# Editing a nanobody against a SnoaL-like polyketide cyclase

The target was a SnoaL-like polyketide cyclase from Actinomycetes: MDLASRFATVNAAWTGQDWDAWRATCAPGYTFRPLPGWELDVPQTLAWSRAVFAAYPDYRETVHHLHVTDDTVVAEVAGTATHTGPFELPGQPALPPTGRTLRHEYAKVLVFDDAGLVTHDRQYLDLSAFLG

The starting binder was a nanobody of 120 residues: QVQLQESGGGLVQPGGSLRLSCAASGSIYSFNIMGWYRQTPGNQRELVATIFSSRYAYYADSLKGRFTISRENAENTVYLQMNSLKPEDTAIYYCKYMILIGGAIGEDYWGQGTQVTVSS

A model of the two together, with the target as the first chain:
Amino acid sequence: MDLASRFATVNAAWTGQDWDAWRATCAPGYTFRPLPGWELDVPQTLAWSRAVFAAYPDYRETVHHLHVTDDTVVAEVAGTATHTGPFELPGQPALPPTGRTLRHEYAKVLVFDDAGLVTHDRQYLDLSAFLG
Amino acid sequence: QVQLQESGGGLVQPGGSLRLSCAASGSIYSFNIMGWYRQTPGNQRELVATIFSSRYAYYADSLKGRFTISRENAENTVYLQMNSLKPEDTAIYYCKYMILIGGAIGEDYWGQGTQVTVSS
């Protein structure tokens, strides 16, 4: 199984907002860790992802490095966007667009099962961009 | 929009303790980070500690062990317990509330600051 190719399929579906294709890449027990201490299932990750792309409709990213093991892919990613849409999640007020430009770097860690489906999806942020 | 109310600053002798608190009100967001920064005259604000709404905490390396950040999510309040205070801890301490959109800060808010003075 070529996990670099599987990762490319997952990432293209997500960045392209093809949610049916993206959902098809998820194993039944899929979990997503967007930030320390949170854990989201597929429906929650979909809601989170839709809200992020609605807030950042021009979001673009580049994978700079890809590290592949037997069952895990680590991707080092750089992304850019402008906050031009409202950020809306259930149970909280909408955050109006601020016009802020973002530029960030982070790591994606994806763990695959024997069928090539994602079981664990984790983000690791470069906190220096937030703490400065 | 988010409003921050800081309290707990003041004058203390070296070796003493203070507890700062910061209550957030207004619009509350699920994915947020609250934290404390400090500033001395002529210098940039520096990180002291942050804590995610998940209660995950992160500290500036130089301050580990003396300061503890915690939060009470039901009241959207963050605390900074400062022990073994030294004169070099004298600063204005600022509360910050940061809203996360995906993996980035979408909006942030600062408090007005509270003075901590450690003097002999």

The site was largely hydrophobic. The nanobody's first binding loop, CDR1, lay against the target's Trp38 and a loop carrying Leu89, Gln92 and Leu95. CDR2 covered the target's Pro36, Leu127 and Leu131, while CDR3 reached its Tyr56, Phe87, Leu102 and Phe130.

Residues are numbered sequentially along each chain, not by an antibody scheme. In each trial, a script edited the best design so far. All structures and binding effects here were computed rather than measured, and they may be mistaken.

## CDR3 and the surface around the target's Leu95 and Leu102

Trial 1 combined Ala104→Val and Glu107→Leu in the binder. The alanine had touched the target's Leu102, and the glutamate its Leu95. The predicted effect on binding, judged against the starting design, was a reduction. Val104 added contacts with the target's His104 and Phe130, and Leu107 with its Thr98, but binder Ile101 lost touch with target His83. The loss could not be assigned to either edit alone.

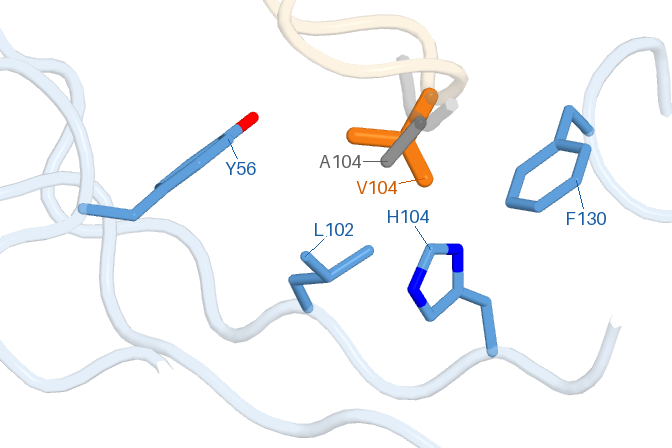
Ala104→Val beside target Tyr56, Leu102, His104 and Phe130, with the old side chain in gray, the new one in orange and the target's residues in blue. Dashes in these pictures mark polar contacts in a single prediction; the text goes by what most predictions agree on, which may be fewer bonds.

Trial 2 made only Ala104→Ser, adding a hydroxyl to the methyl group that rested on the target's Leu102. With this edit made, the nanobody was expected to bind far worse. The serine met the target's His104 instead, and the whole binder shifted. A polar group may have been costly to bury on this greasy patch.

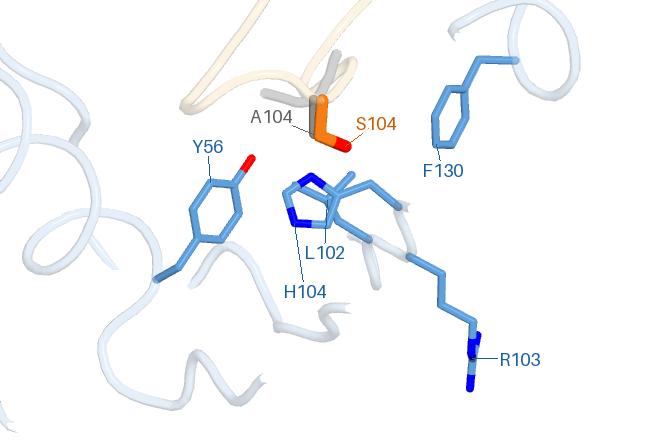
Ala104→Ser, with target residues including Leu102, His104 and Phe130.

Trial 3 tried Ile105→Thr, at a binder residue that leaned on the target's Phe130. With threonine there, the design likely ranked far below the starting nanobody in predicted binding. No reliable bound arrangement emerged, so there were no new contacts to read. Threonine is branched like isoleucine but smaller and more polar, which probably made it a poor partner for the aromatic ring.

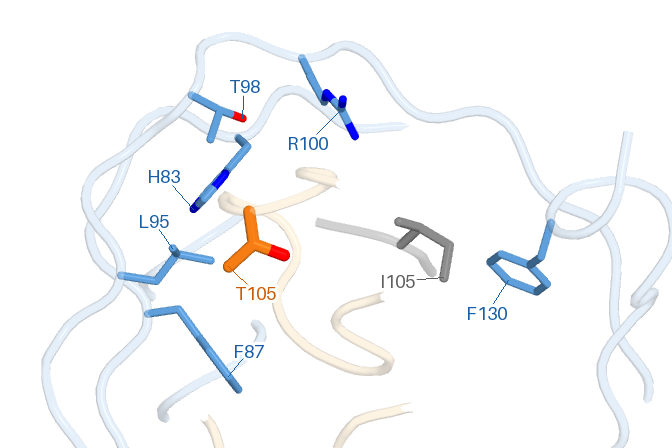
Ile105→Thr laid onto the earlier design's pose, with target residues including His83, Phe87 and Phe130.

Trial 4 returned to the binder's alanine beside target Leu102, with Ala104→Pro. The computed effect on binding was a large reduction, and the nanobody could not be placed on the target with confidence. Proline restricts the backbone and removes its amide hydrogen, so it may have prevented CDR3 from taking its bound shape.

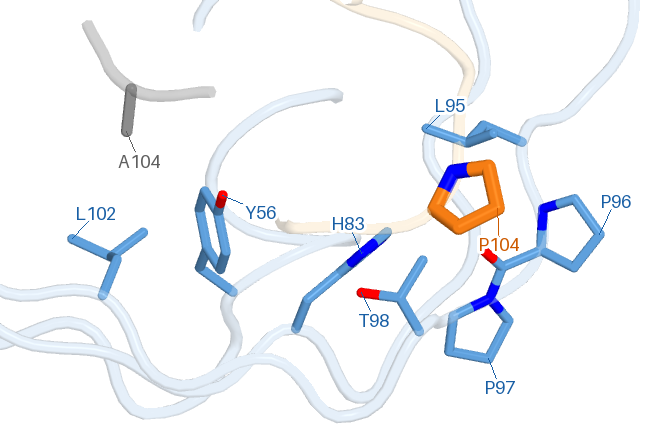
Ala104→Pro superimposed on the earlier design's pose, with target residues including Tyr56, His83 and Leu102.

Trial 5 made Glu107→Tyr, replacing the binder's glutamate next to target Leu95. Given this edit, the nanobody was predicted to bind better, and it became the best design so far. The tyrosine nestled among the target's His83, Phe87, Leu95, Pro96 and Thr98, with hydrogen bonds to His83 and the backbone of Leu95 and Pro96. Binder Tyr29 also gained contacts with target Phe87 and Leu89. A broad ring with a hydroxyl probably suited this mix of nonpolar surface and polar groups in a way that neither glutamate nor leucine could.

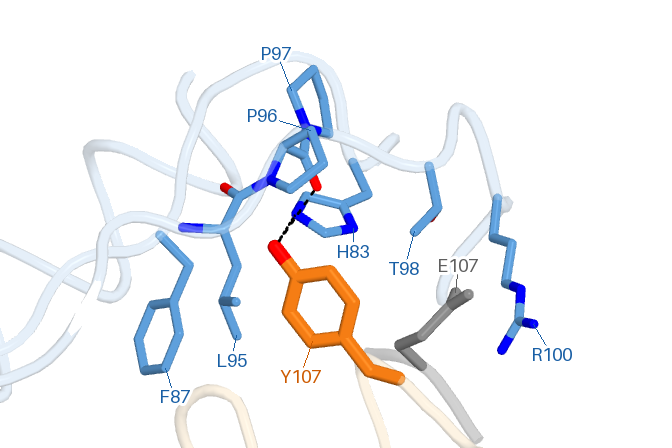
Glu107→Tyr, with target residues including His83, Phe87, Leu95, Pro96 and Thr98.

## The aromatic patches around the target's Trp38 and Phe87

Trial 6, with Tyr107 carried forward, paired Phe31→Leu with Ile105→Thr. The binder's Phe31 had contacted the target's Pro34, Trp38, Leu40, Trp48 and Leu89, and its Ile105 had touched target Phe130. With both edits, the design ranked far below the best design so far in predicted binding. Leu31 kept the target's Trp38, Trp48 and Leu89, and Thr105 still reached Phe130, but binder Ile101 lost target Val52 and Ala55. Trial 3 made the threonine the likelier cause.

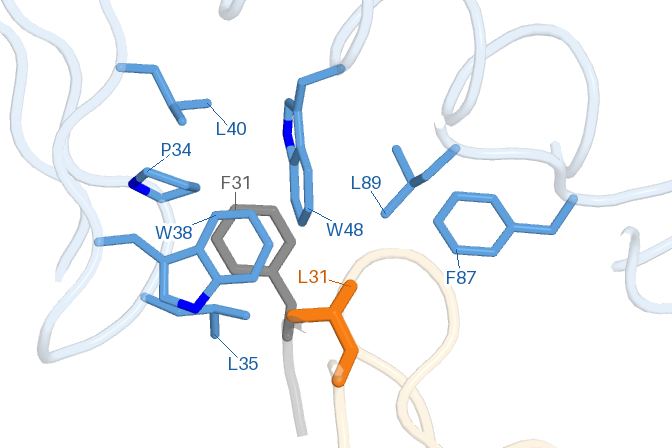
Phe31→Leu, one of the paired edits, with target residues including Trp38, Trp48 and Leu89.

Trial 7 made Phe31→Leu alone, removing the binder's ring from that same cluster around target Trp38 and Trp48. The modelled effect on binding was about neutral, and the edit was not kept. Leu31 touched only the target's Trp38, while the backbone of binder Ile28 gained a hydrogen bond to target Gln92. The ring's wider contacts were apparently dispensable, which pointed to Ile105→Thr as the source of the previous loss.

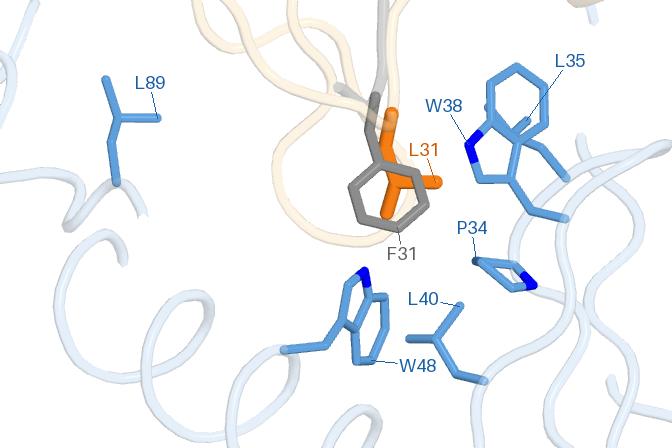
Phe31→Leu alone, with target residues including Pro34, Trp38, Leu40 and Trp48.

Trial 8 made Ile101→Ser in CDR3, where the isoleucine sat among the target's Val52, Ala55, Tyr56, His83 and Phe87. After this edit, the nanobody was expected to bind far worse. The prediction gave no dependable placement on the target. The isoleucine probably served as a hydrophobic anchor, filling a space that a small, polar serine could not.

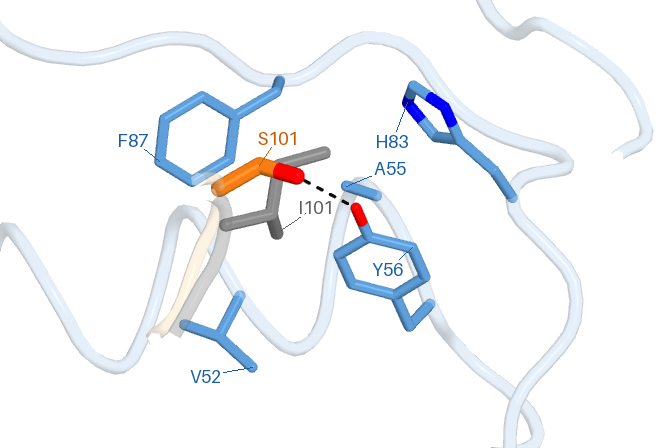
Ile101→Ser, with target Val52, Ala55, Tyr56, His83 and Phe87.

## CDR2 at the target's Pro36, and CDR3 along its Arg100 strand

Trial 9 made Tyr56→Lys at the binder's own Tyr56, a CDR2 residue resting on target Pro36. With lysine, the design likely stood alongside the best design so far in predicted binding, and the tyrosine stayed. Lys56 still touched the proline, and binder Ser54 gained a hydrogen bond to that proline's backbone, while some CDR1 and CDR3 contacts disappeared. These changes may have roughly cancelled out.

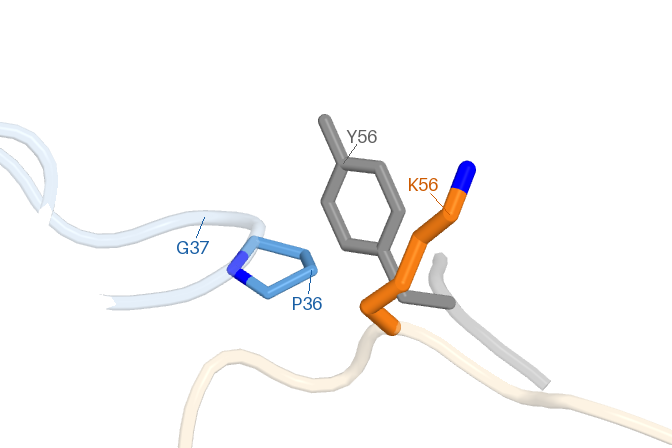
The binder's Tyr56→Lys, with target Pro36 and Gly37.

Trial 10 made Gly106→Arg, where the binder's glycine only grazed the target's Tyr56, His83, Thr98 and Arg100. The predicted effect was a large drop in binding. Arg106 formed a backbone hydrogen bond to target Arg100 but also brought two positive charges together, and the binder moved on the site. Repulsion, added bulk and the loss of glycine's flexibility could all have contributed.

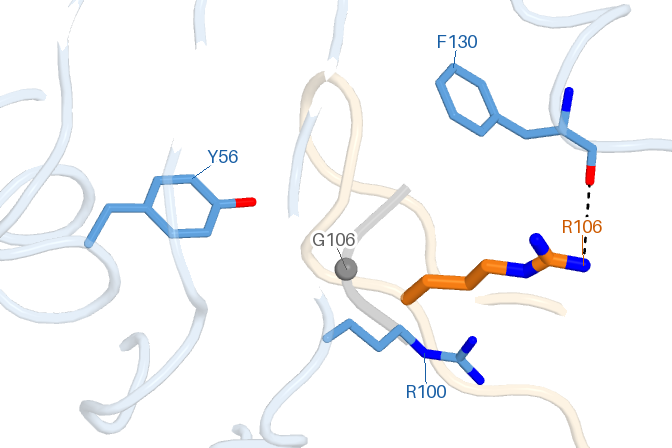
Gly106→Arg, with target Tyr56, Arg100 and Phe130.

Trial 11 made Ala104→Trp, greatly enlarging the binder's side chain next to target Leu102. With this edit in place, the nanobody was computed to bind worse. The tryptophan touched the target's Leu102, Arg103, His104 and Phe130 and hydrogen-bonded to His104, but binder Ile101 lost target Val52, and CDR1 gave up contacts too. Accommodating the double ring may have cost more than its new contacts returned.

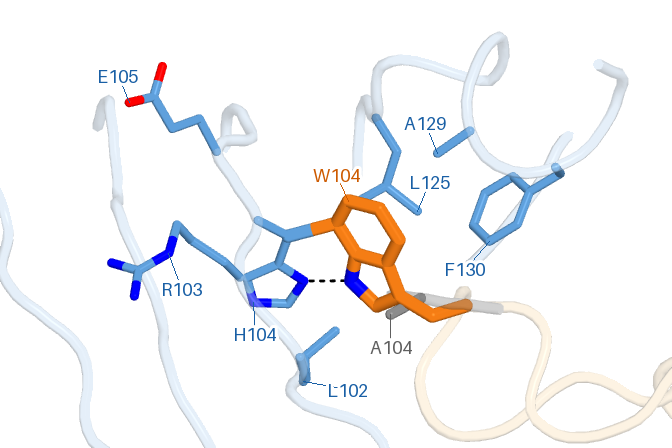
Ala104→Trp, with target residues including Leu102, Arg103, His104 and Phe130.

## CDR1 and CDR2, from the target's Leu89 loop to its C-terminal helix

Trial 12 combined Tyr29→Phe and Phe31→Leu. The binder's Tyr29 had lain along the target loop from Phe87 to Leu95, hydrogen-bonding to the backbone of Phe87, Leu89 and Pro93. Its Phe31 had occupied the cluster around target Trp38. With the pair, the design ranked above the best design so far in predicted binding, and both edits were carried forward.

Phe29 settled against the target's Phe87, Leu89 and Pro90, and Leu31 against its Trp38. Target Gln92 traded its hydrogen bonds with binder Ser30 for one with the backbone of binder Ile28. Since Phe31→Leu alone had been neutral, the gain seemed to need Tyr29→Phe, though perhaps only in combination. A plain ring may have sat more comfortably on the loop's nonpolar side chains.

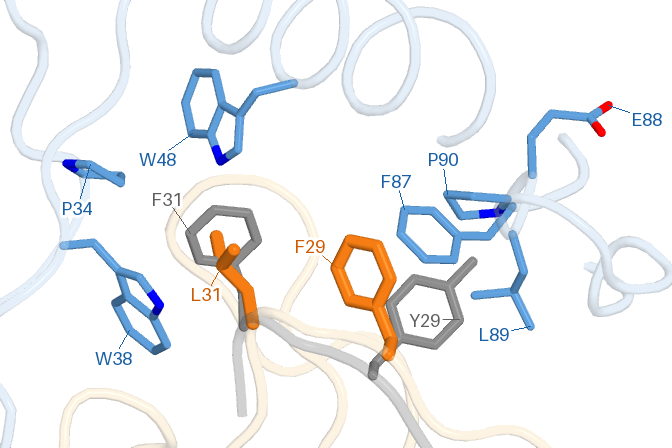
Tyr29→Phe and Phe31→Leu, with target residues including Trp38, Phe87, Leu89 and Pro90.

Trial 13 made Tyr56→Leu in the binder, whose tyrosine by then touched both Pro36 and Leu127 of the target. Judged against the best design so far, the modelled effect on binding was a reduction. Leu56 reached only the proline, and binder Phe52 and Tyr58 lost contacts with the target's C-terminal helix. Leucine may have lacked the reach or polar tip that tyrosine and lysine share, although lysine was tested in an earlier design.

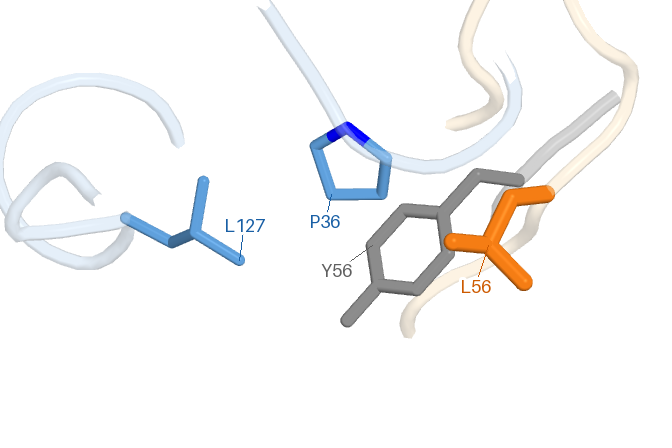
The binder's Tyr56→Leu, with target Pro36 and Leu127.

Trial 14 paired Ile33→Leu with Tyr58→Phe. The binder's Ile33 had touched target Leu131, and its Tyr58 had spanned target Leu127, Ser128 and Leu131. Once both edits were made, the nanobody was expected to bind worse. Leu33 made no lasting contact, and Phe58 lost the serine. The fit along this helix probably loosened, but the two edits' shares could not be separated.

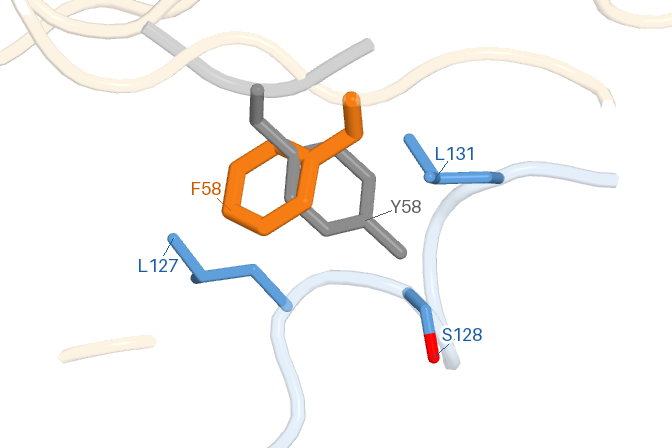
Tyr58→Phe, with target Leu127, Ser128 and Leu131.

Trial 15 made Ile28→Val, at a binder residue whose backbone hydrogen-bonded to target Gln92. With valine, the design ranked about level with the best design so far in predicted binding, and the edit was not kept. Val28 merely brushed the glutamine, suggesting that neither the hydrogen bond nor isoleucine's extra carbon mattered much.

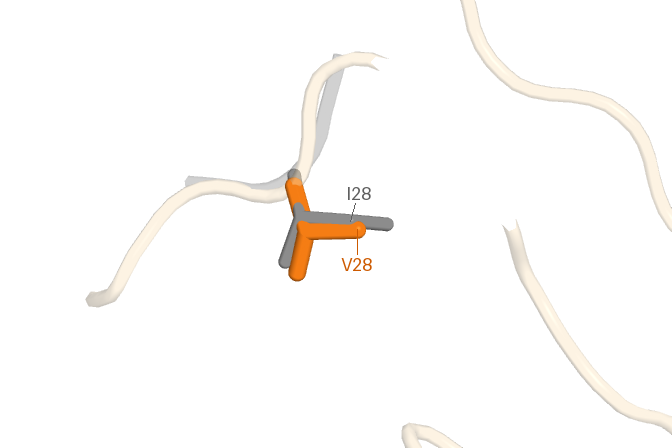
Ile28→Val, with no target residue close enough to be drawn.

## The loops facing the target's Leu102, Trp38 and Leu95

Trial 16 made Ala104→Phe, where the binder's alanine still touched only target Leu102. The predicted effect on binding was an improvement, and this became the best design so far. The ring lay along the target's Leu102, Arg103 and His104 and reached its Tyr56, Tyr59 and Ala81. The backbones of binder Ile101 and Gly106 also gained hydrogen bonds, to target Tyr56 and His83 respectively.

Phenylalanine seemed to fit a recess that the smaller residues could not fill and that tryptophan had not entered. Shape probably mattered as much as hydrophobicity, though those other variants were tested before the CDR1 edits were adopted.

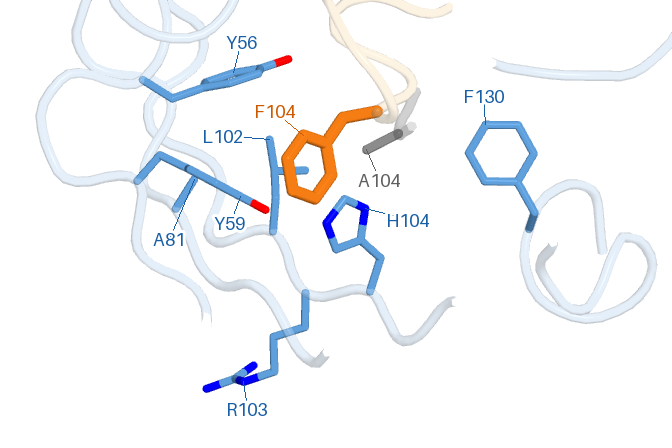
Ala104→Phe, with target residues including Tyr56, Tyr59, Ala81, Leu102 and His104.

Trial 17 combined Ala57→Pro and Leu100→Pro. The binder's Ala57 had no consistent partner on the target, while its Leu100 touched target Leu35, Trp38 and Phe130. Given both prolines, the nanobody was predicted to bind far worse. Pro57 remained out of contact, Pro100 kept only the target's Leu35, and the binder shifted. Losing the leucine's hydrophobic bridge was a plausible cause, but either proline could have distorted the backbone.

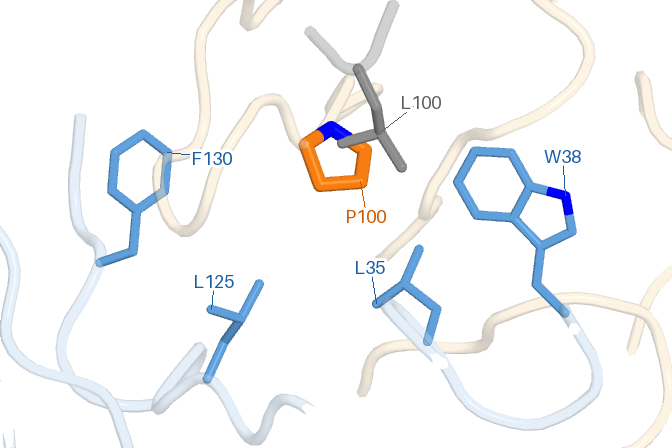
Leu100→Pro, with target Leu35, Trp38, Leu125 and Phe130.

Trial 18 paired Ser27→Tyr with Ser53→Leu. The binder's Ser27 had touched target Leu95, and its Ser53 had only skimmed target Trp38. With these edits, the design ranked far below the best design so far in predicted binding. Tyr27 reached the target's Phe87, Gln92 and Leu95, whereas Leu53 made only glancing contacts, and neighbouring Ser54 lost its hydrogen bond to the backbone of target Pro36. Extra bulk at either position may have unsettled the loops.

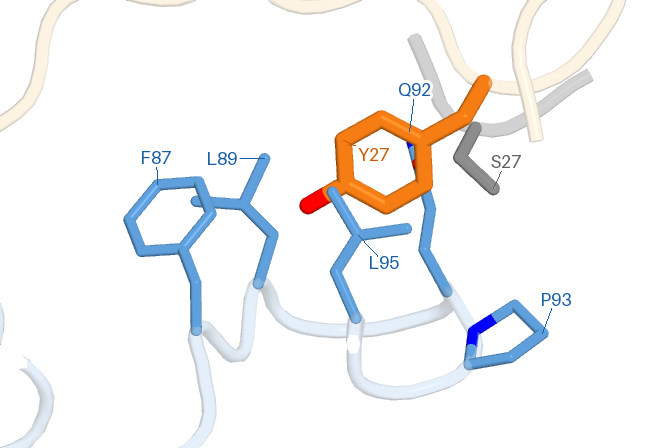
Ser27→Tyr, with target residues including Phe87, Gln92 and Leu95.

## The whole interface

The best design overall came from trial 16 and carried Tyr29→Phe, Phe31→Leu, Ala104→Phe and Glu107→Tyr. It was predicted to bind far better than the starting nanobody, with a confidently modelled interface.

Its sequence was: QVQLQESGGGLVQPGGSLRLSCAASGSIFSLNIMGWYRQTPGNQRELVATIFSSRYAYYADSLKGRFTISRENAENTVYLQMNSLKPEDTAIYYCKYMILIGGFIGYDYWGQGTQVTVSS

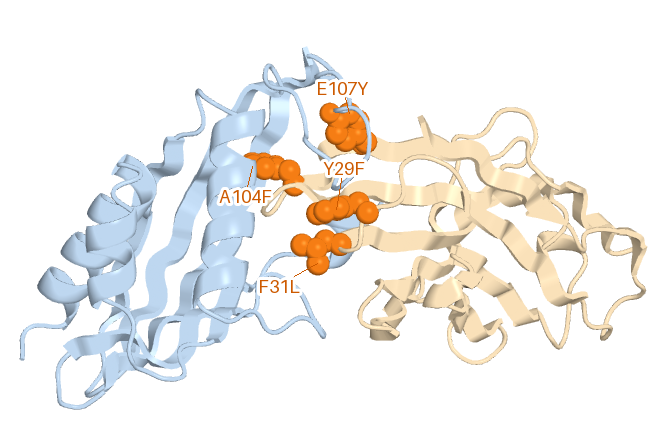
The final complex, with the target in pale blue, the binder in pale orange and the side chains that differ from the start as orange spheres.

Against this target, the predictions favored a binder built around a hydrophobic CDR3. Its Ile101 sat by target Ala55, Tyr56 and Phe87, its Phe104 reached target Tyr59 and Ala81, and its Ile105 and Leu100 met target Phe130. Binder position 107 did best with tyrosine, which offered both a ring and hydrogen bonds around target His83 and Leu95. Binder Asp108 formed a salt bridge with target Arg100, though no edit tested it.

Elsewhere on the binder, the predictions favored Phe29 with Leu31, and keeping Ile33, Tyr56 and Tyr58 against the target's C-terminal helix. Valine at 28 and lysine at 56 were tolerated where tried.

They disfavored small polar residues at binder positions 101, 104 and 105, proline or tryptophan at 104, leucine at 56, and arginine at 106 beside the target's own arginine. Paired prolines at 57 and 100 also fared poorly, as did enlarging 27 and 53 together. Extra contacts alone were an unreliable guide: the favored side chains matched the local shape and chemistry while leaving the binder seated on the site.